The target is an integrating conjugative element protein of the PFL_4709 family, from Comamonadaceae: MNSFHRRALVSFALLPALIVARQVRAQAAAPILLFKVVSPRDDVVVGIEAAQLGAGATPPVQRLAAMLADKGQLTLWQYASQHGEGGALVQAPLRQVVVFRNELLRIEPYTTPLAIKAPGAAK

The starting binder was a nanobody (VHH) of 119 residues: EVQLVESGGGLVKPGGSLRLSCAASGFTFSSYMMAWFRQAPGKEREFVSKINRDGSTDYADSVKGRFTISRDNAKNSLYLQMNSLRAEDTAVYYCARGLRGEDGNYDIWGQGTLVTVSS

Modelled complex:
Amino acid sequence: MNSFHRRALVSFALLPALIVARQVRAQAAAPILLFKVVSPRDDVVVGIEAAQLGAGATPPVQRLAAMLADKGQLTLWQYASQHGEGGALVQAPLRQVVVFRNELLRIEPYTTPLAIKAPGAAK
Amino acid sequence: EVQLVESGGGLVKPGGSLRLSCAASGFTFSSYMMAWFRQAPGKEREFVSKINRDGSTDYADSVKGRFTISRDNAKNSLYLQMNSLRAEDTAVYYCARGLRGEDGNYDIWGQGTLVTVSS
């Protein structure tokens, strides 16, 4: 239950994403939705492509929570404020993390005035 | 509702001083790192200063020695004392709350207060 701590997240899902990501280079502007995962000690911002949440009238945060409840765990990109090109502050992917379903966690919407960068735009 | 509300902006001559305030509500202020950012017309938002929960501080190089960040946890307030102001300090100044447990992420932003440094 308290395996969620502020660092130490193993990035094994990063390897598959990098290997499989692959052949495809920078993709066009897929919308990324951000969420805050709130634990007893830490808050972590995660992102997911809107298409992965599917469509529907329910708020995206509820759809993500339902997806986590259904699957038991999700691999998501952790996001952080980073300096981008030209020194501007942007919200960009930091590493992949696994979020486990857990009674001590809640998921909240996260909004930011910063530009949001998609995973895989490293080049 | 979680809110940050900045005040204290205005017009000031080069070499002058201003003190910005940020009133926080809806959360336990003392549990969070707080920061000031600024955005000049036509430019990207940039870091100005932060103050950690323990009171330790950090500053962008462009403001070191001229600006002082402080906090008053009893009043749920964050401050920026700006001295020796220059035209390049003209910007909208924003108060921001950092995420718990993570440096460099911010989850709540104020509406901003305009500082104009002009003769």

The site on the target was made of strands and their adjoining loops. It included a charge-rich stretch from Lys36 to Val45, a strand running through Gln78 to Ser81, nearby Leu89, Gln91, Leu94 and Arg95, and a loop bearing Tyr110, Pro113 and Leu114. The starting nanobody engaged it mainly through CDR3, its third hypervariable loop, with help from the framework. Residues are numbered sequentially along each chain, without an antibody numbering scheme. All structures and outcomes here are computed predictions, and none has been tested experimentally.

The first design combined three binder substitutions, Asn52→Asp/Asp103→Gly/Tyr106→Asn. Neither Asn52 in CDR2 nor Asp103 in CDR3 had a consistent target contact, while Tyr106 hydrogen-bonded through its backbone to target Tyr110. Predicted affinity increased, and all three were carried forward. Asp52 still made no consistent contact and Asn106 kept the backbone bond, but Gly103 formed a backbone-to-backbone hydrogen bond with target Ser81. Binder Glu102 gained packing against target Leu94 and a salt bridge to target Arg95, and binder Phe47 met target Leu89, though packing on target Ala80 and Ala88 was lost. Glycine may have let the loop settle against the strand, but this design could not separate the three effects.

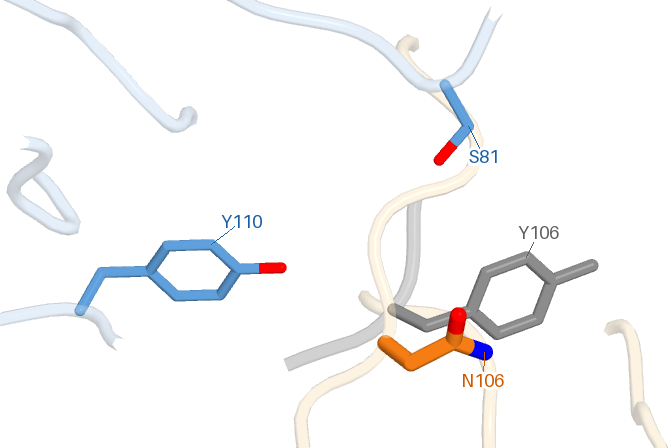
Tyr106→Asn is shown with the old side chain in gray, the new one in orange, and target Ser81 and Tyr110 in blue. Dashes in these pictures mark polar contacts in a single prediction; only those that persist from model to model count as bonds in the text.

Glu102→Tyr replaced the binder glutamate that lay against target Leu94, paired with Arg95 and made a backbone hydrogen bond to Gln78. By the model, this design was far less likely to bind than the best design so far, and it was dropped. It could not be placed reliably on the target. Losing the negative charge opposite the arginine probably mattered, and the ring's bulk may have added to the cost.

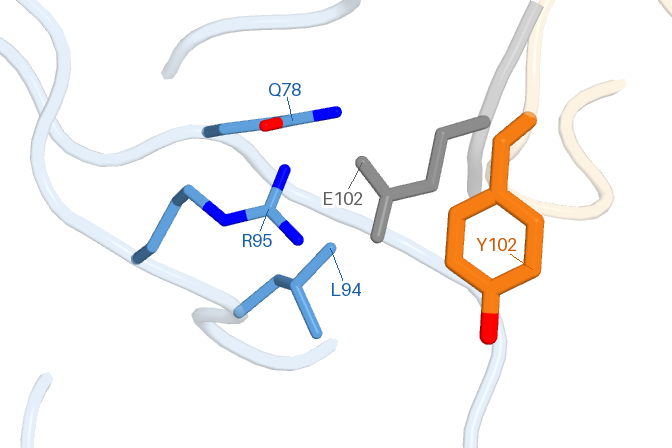
Glu102→Tyr is shown with target Gln78, Leu94 and Arg95.

Asn106→Leu put a hydrophobic side chain on the binder residue whose backbone bonded to target Tyr110. The design was predicted to bind more tightly and became the best design so far. The backbone bond remained, no contact was gained, and binder Phe47 no longer rested on target Leu89, so the contacts did not explain the improvement.

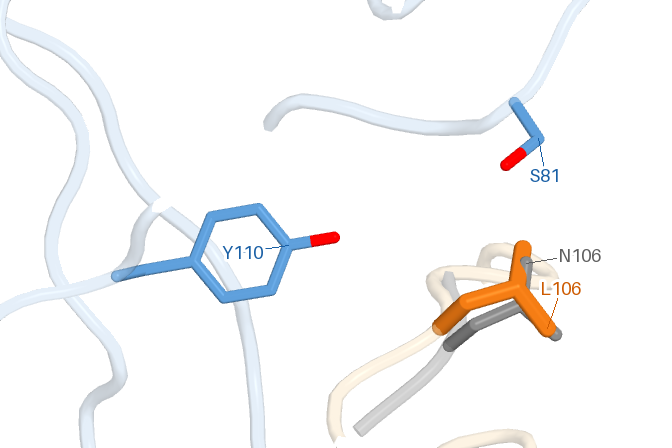
Asn106→Leu is shown beside target Ser81 and Tyr110.

Next, Leu99→Phe enlarged a CDR3 side chain that sat against target Lys36 and Asp43. Predicted affinity decreased sharply, so leucine stayed. The model found no dependable arrangement for the complex, which suggests that a rigid aromatic ring did not fit the space leucine had occupied.

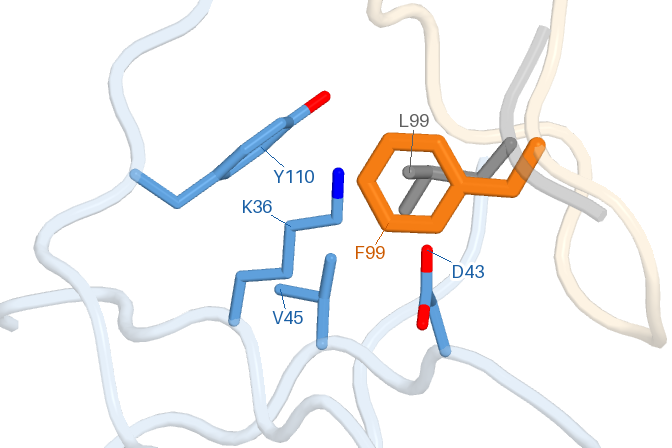
Leu99→Phe is shown among target Lys36, Asp43, Val45 and Tyr110.

Leu99→Ile changed the shape of that same side chain beside target Lys36 and Asp43 without changing its size. Predicted affinity increased greatly, making this the best design so far. Ile99 packed against target Asp43 and Val45, and neighbouring binder Arg100 gained hydrogen bonds to the backbone of target Ser39 and Pro40. Isoleucine branches closer to the main chain than leucine does, which may have suited the nonpolar valine and helped position the arginine. The gain came even though binder Arg97 now lay near the similarly charged target Lys36.

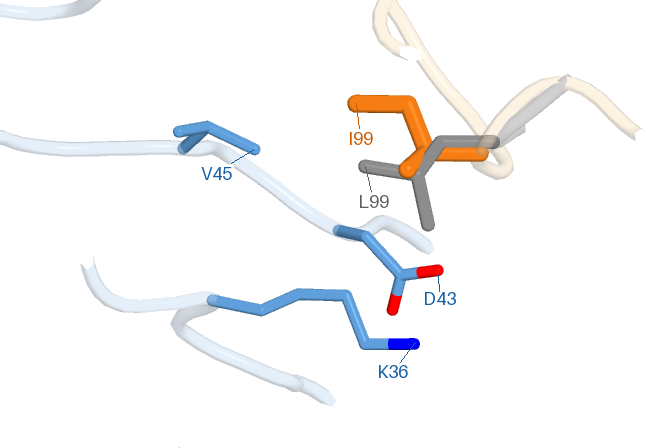
Leu99→Ile is shown with target Lys36, Asp43 and Val45.

Leu106→Tyr restored the binder's original residue at the position whose backbone bonded to target Tyr110. This design was predicted to bind much more weakly and was set aside. The bond survived, but binder Arg100 lost a backbone hydrogen bond to target Asp43, and binder Asn105 lost its packing on target Tyr110. The larger ring may have shifted other parts of the loop.

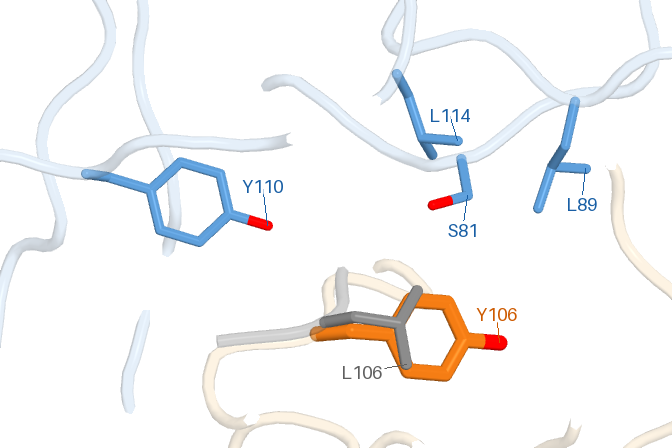
Leu106→Tyr is shown near target Ser81, Leu89, Tyr110 and Leu114.

Gly103→Leu added a side chain where the binder's backbone paired with that of target Ser81. Binding became far less likely by the model, and glycine was retained. No reliable binding geometry emerged. Glycine takes up little room and can adopt backbone angles that other residues disfavor, and either property could have been needed here.

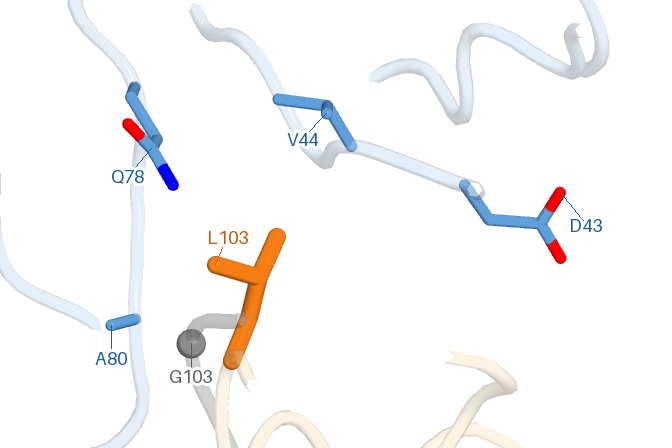
Gly103→Leu is shown with target Asp43, Val44, Gln78 and Ala80.

In the binder's CDR1, Ser31→Asp placed a negative charge on a residue with no lasting target contact. Predicted affinity was essentially unchanged, and the substitution was not kept. Aspartate made no lasting contact either, as would be expected for a position outside the interface.

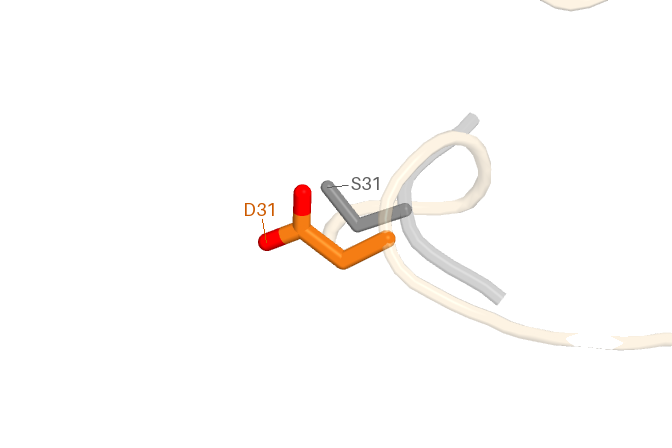
Ser31→Asp is shown with no target residue close enough to be drawn.

Arg100→Tyr replaced a binder residue with several roles. The arginine hydrogen-bonded to the backbone of target Ser39 and Pro40, lay against target Asp42 and Asp43, and held the latter through both a salt bridge and backbone hydrogen bonds. A large decrease in predicted affinity followed, and arginine stayed. The model could not settle on a bound position. Tyrosine has neither the positive charge nor the multiple hydrogen-bond donors that probably suited this patch of carboxylates and backbone carbonyls.

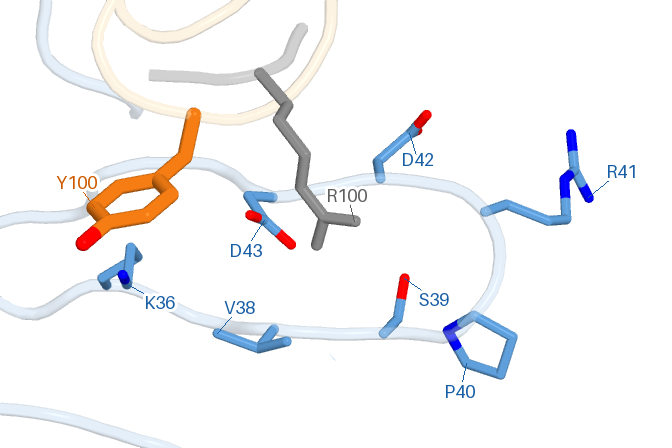
Arg100→Tyr is shown with target Lys36 and the stretch from Val38 to Asp43.

Leu106→Ile moved the side-chain branch on the binder residue bonded to target Tyr110. The design was predicted to bind more weakly and was not adopted. Ile106 kept that backbone bond, but binder Arg100 lost one to target Asp43, and binder Arg97 was no longer close to target Lys36. Branching next to the main chain may have strained the loop here, although the same exchange had helped at position 99.

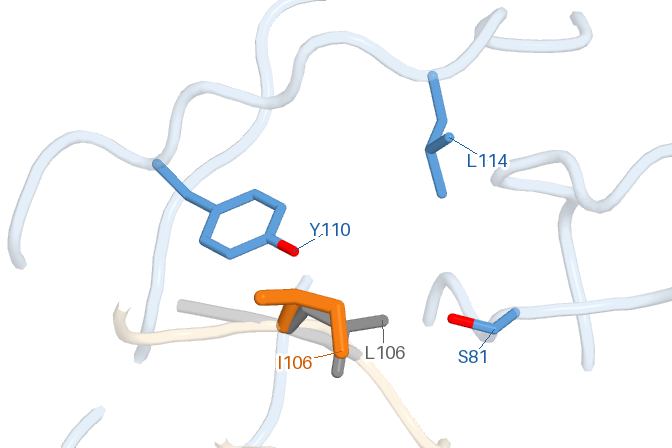
Leu106→Ile is shown beside target Ser81, Tyr110 and Leu114.

Glu102→Asp kept the binder's negative charge but shortened, by one carbon, the side chain that formed a salt bridge with target Arg95. Predicted affinity decreased, so glutamate remained. Asp102 only grazed target Gln78, and the salt bridge was gone. Taken with the tyrosine result, this suggests that the position needed both the charge and the length to deliver it.

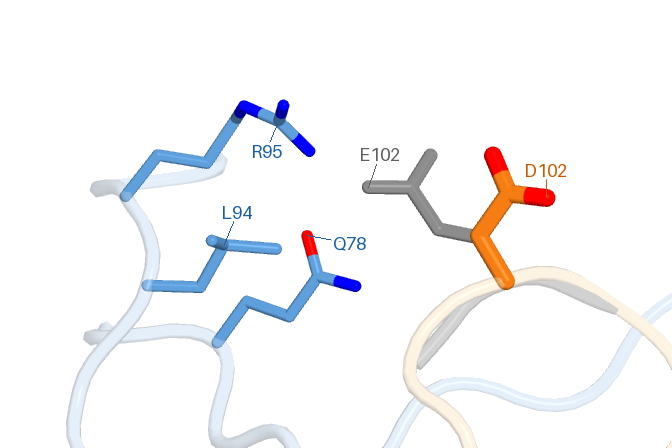
Glu102→Asp is shown with target Gln78, Leu94 and Arg95.

With Leu106→His, a polar ring replaced the binder leucine whose backbone bonded to target Tyr110. The model rated this design far less likely to bind, and it was discarded. As with tyrosine, the local bond held while binder Arg100 lost a backbone bond to target Asp43 and binder Asn105 came away from target Tyr110. Two different rings causing the same losses points to a problem of shape.

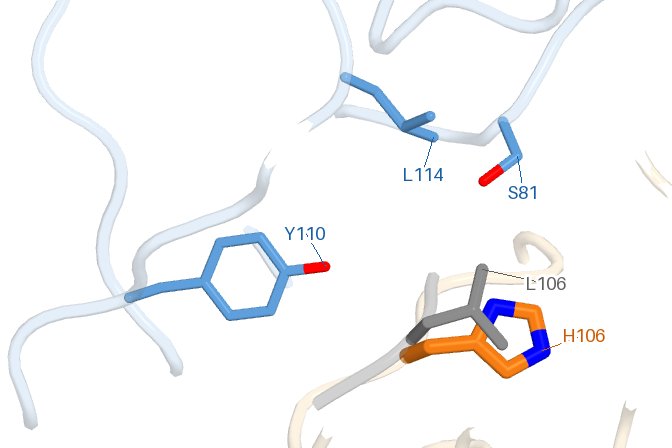
Leu106→His is shown near target Ser81, Tyr110 and Leu114.

Arg100→Trp/Gly103→Thr/Leu106→Asp altered three CDR3 residues, which respectively contacted the target's Ser39 to Asp43 stretch, Ser81 and Tyr110. Predicted affinity decreased steeply, and none of the three was kept. The complex had no trustworthy predicted arrangement. Removing the arginine and crowding the glycine position were both plausible causes, but no single substitution could be blamed.

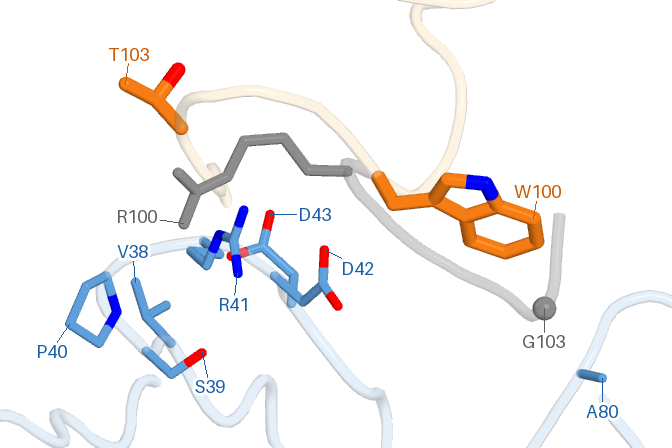
Arg100→Trp/Gly103→Thr is shown with the variant laid onto the earlier design's pose, beside target Val38 to Asp43 and Ala80.

Gly104→Asn changed the binder's adjacent glycine, whose backbone also hydrogen-bonded to target Ser81. The design was predicted to bind much more weakly, leaving the best design so far in place. Asn104 preserved that bond, while binder Arg100 lost its bond to the backbone of target Pro40. A change in loop conformation may have spread to the arginine, though one lost bond hardly explains so large a decrease.

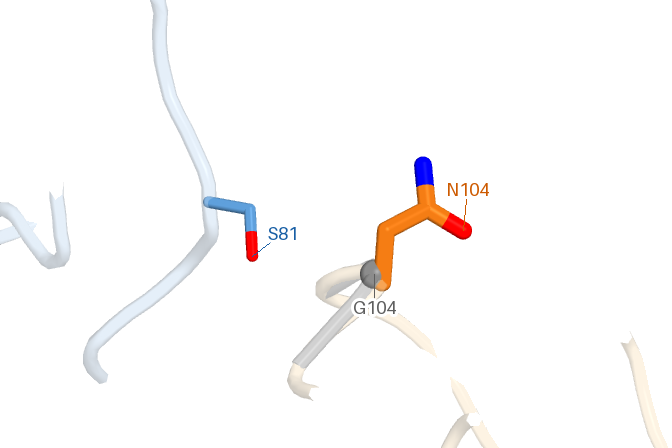
Gly104→Asn is shown next to target Ser81.

Ile99→Gln put a longer, polar side chain where the binder nestled against target Asp43 and Val45. By the model, binding was far less likely, and isoleucine was kept. The nanobody could not be positioned with any certainty. A flexible amide was probably a poor replacement for a compact hydrocarbon against the valine.

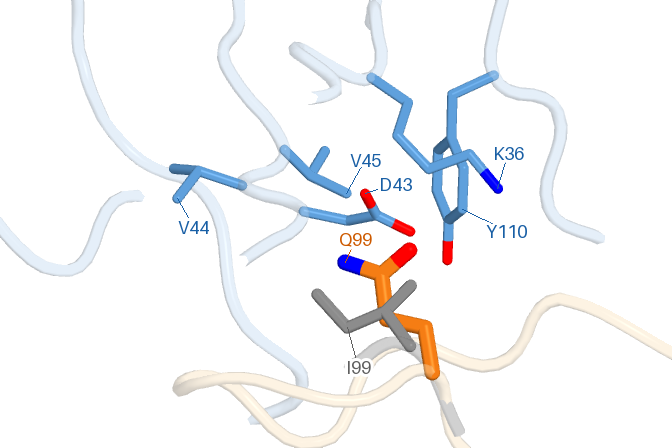
Ile99→Gln is shown among target Lys36, Asp43, Val44, Val45 and Tyr110.

Gly103→Asp returned the starting residue to the binder position that paired backbones with target Ser81. Predicted affinity decreased greatly, and the reversal was rejected. No convincing bound structure was found. This design isolated one of the first three substitutions and showed that glycine mattered in the loop as it now stood, although it could not establish glycine's share of the original gain.

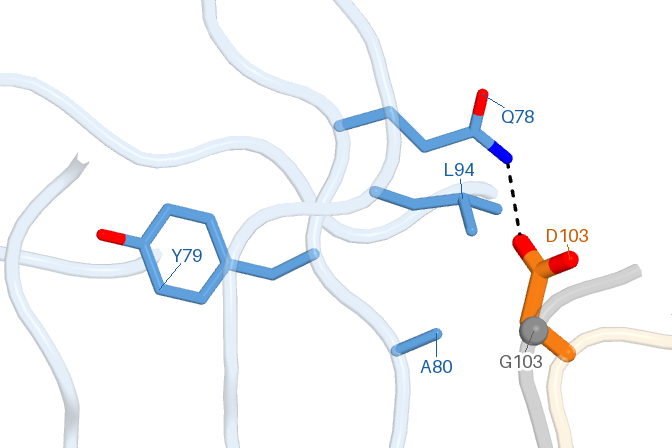
Gly103→Asp is shown with target Gln78, Tyr79, Ala80 and Leu94.

Gly103→Val placed a small, branched, nonpolar residue at the same backbone contact with target Ser81. This design was predicted to bind far more weakly and was not carried forward. Again the model gave no reliable placement. Since leucine, aspartate and valine all fared badly, limited room or backbone geometry was a likelier cause than charge or polarity.

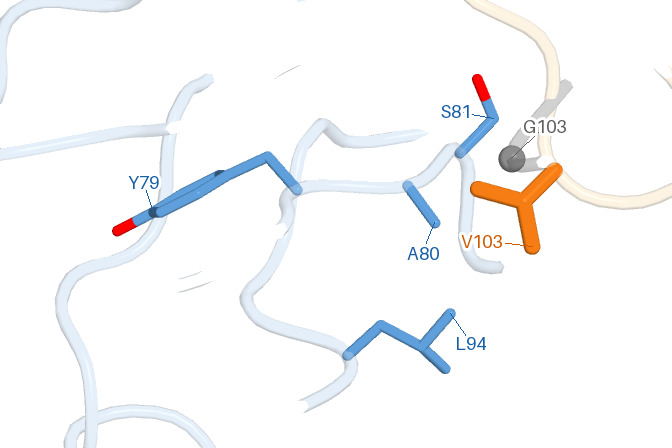
Gly103→Val is shown with the variant laid onto the earlier design's pose, near target Tyr79, Ala80, Ser81 and Leu94.

Ile99→Leu/Gly103→Ile/Asn105→Val changed the binder's packing against target Asp43 and Val45, its backbone link to target Ser81, and an asparagine with several partners. That asparagine rested on target Val45 and Tyr110 and hydrogen-bonded to target Gln91 and the backbone of target Tyr79. The model judged the design much less likely to bind, and it was dropped. Its position on the target was uncertain. Valine cannot make side-chain hydrogen bonds, but earlier results at positions 99 and 103 offered other explanations, so the cost of losing Asn105 remained unknown.

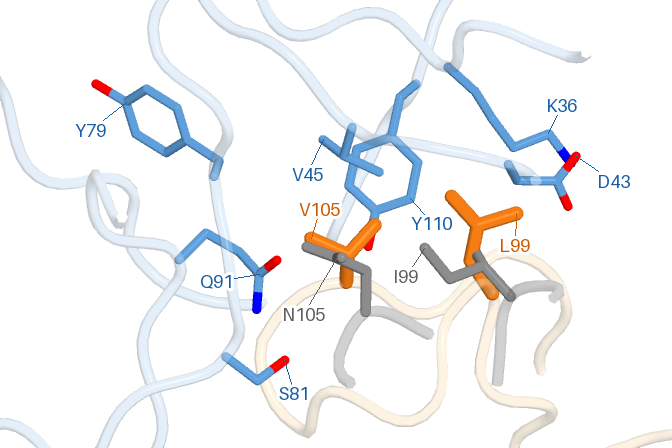
Ile99→Leu/Asn105→Val is shown with the variant laid onto the earlier design's pose, among target residues including Asp43, Val45, Tyr79, Gln91 and Tyr110.

The best design overall carried Asn52→Asp/Leu99→Ile/Asp103→Gly/Tyr106→Leu. It was predicted to bind far more tightly than the starting nanobody, with a confidently modelled interface. Its sequence was: EVQLVESGGGLVKPGGSLRLSCAASGFTFSSYMMAWFRQAPGKEREFVSKIDRDGSTDYADSVKGRFTISRDNAKNSLYLQMNSLRAEDTAVYYCARGIRGEGGNLDIWGQGTLVTVSS

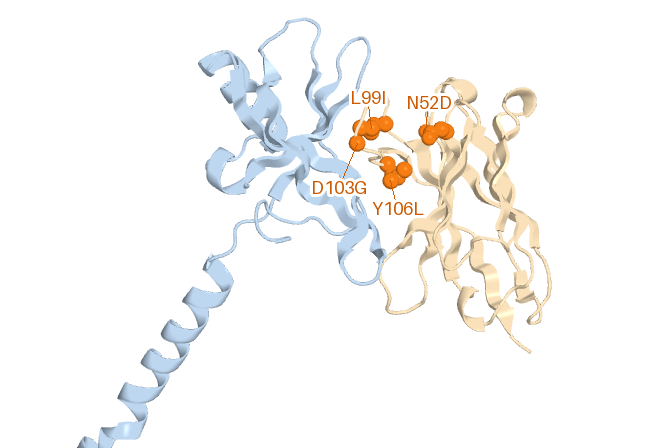
The whole final complex is shown with the target in pale blue, the binder in pale orange, and the side chains that differ from the start as orange spheres.

Against this target, the predictions favor a binder whose CDR3 carries the interface, with little freedom at the positions tested. They favor isoleucine at 99 against target Asp43 and Val45, arginine at 100 to engage target Asp43 and the backbone of Ser39 and Pro40, and glutamate at 102 with enough reach for target Arg95. Glycines at 103 and 104 suit the backbone contacts with target Ser81. At 106, leucine did best, apparently through its fit within the loop, since the bond to target Tyr110 survived every single substitution there.

Other contacts supported the modelled interface but were never tested individually. Binder Asn105 linked target Tyr79, Gln91, Val45 and Tyr110, and binder Asp107 paired with target Lys36. Framework Phe37, Arg45 and Trp109 covered the target's nonpolar Leu89, Pro113 and Leu114.

The predictions argue against a ring or polar amide at 99, an aromatic residue at 100, a shorter or aromatic side chain at 102, added side chains at 103 or 104, and a ring or a branch next to the backbone at 106. Even exchanges as conservative as leucine for isoleucine or aspartate for glutamate changed predicted affinity, so side-chain shape and length deserve as much attention as chemical class.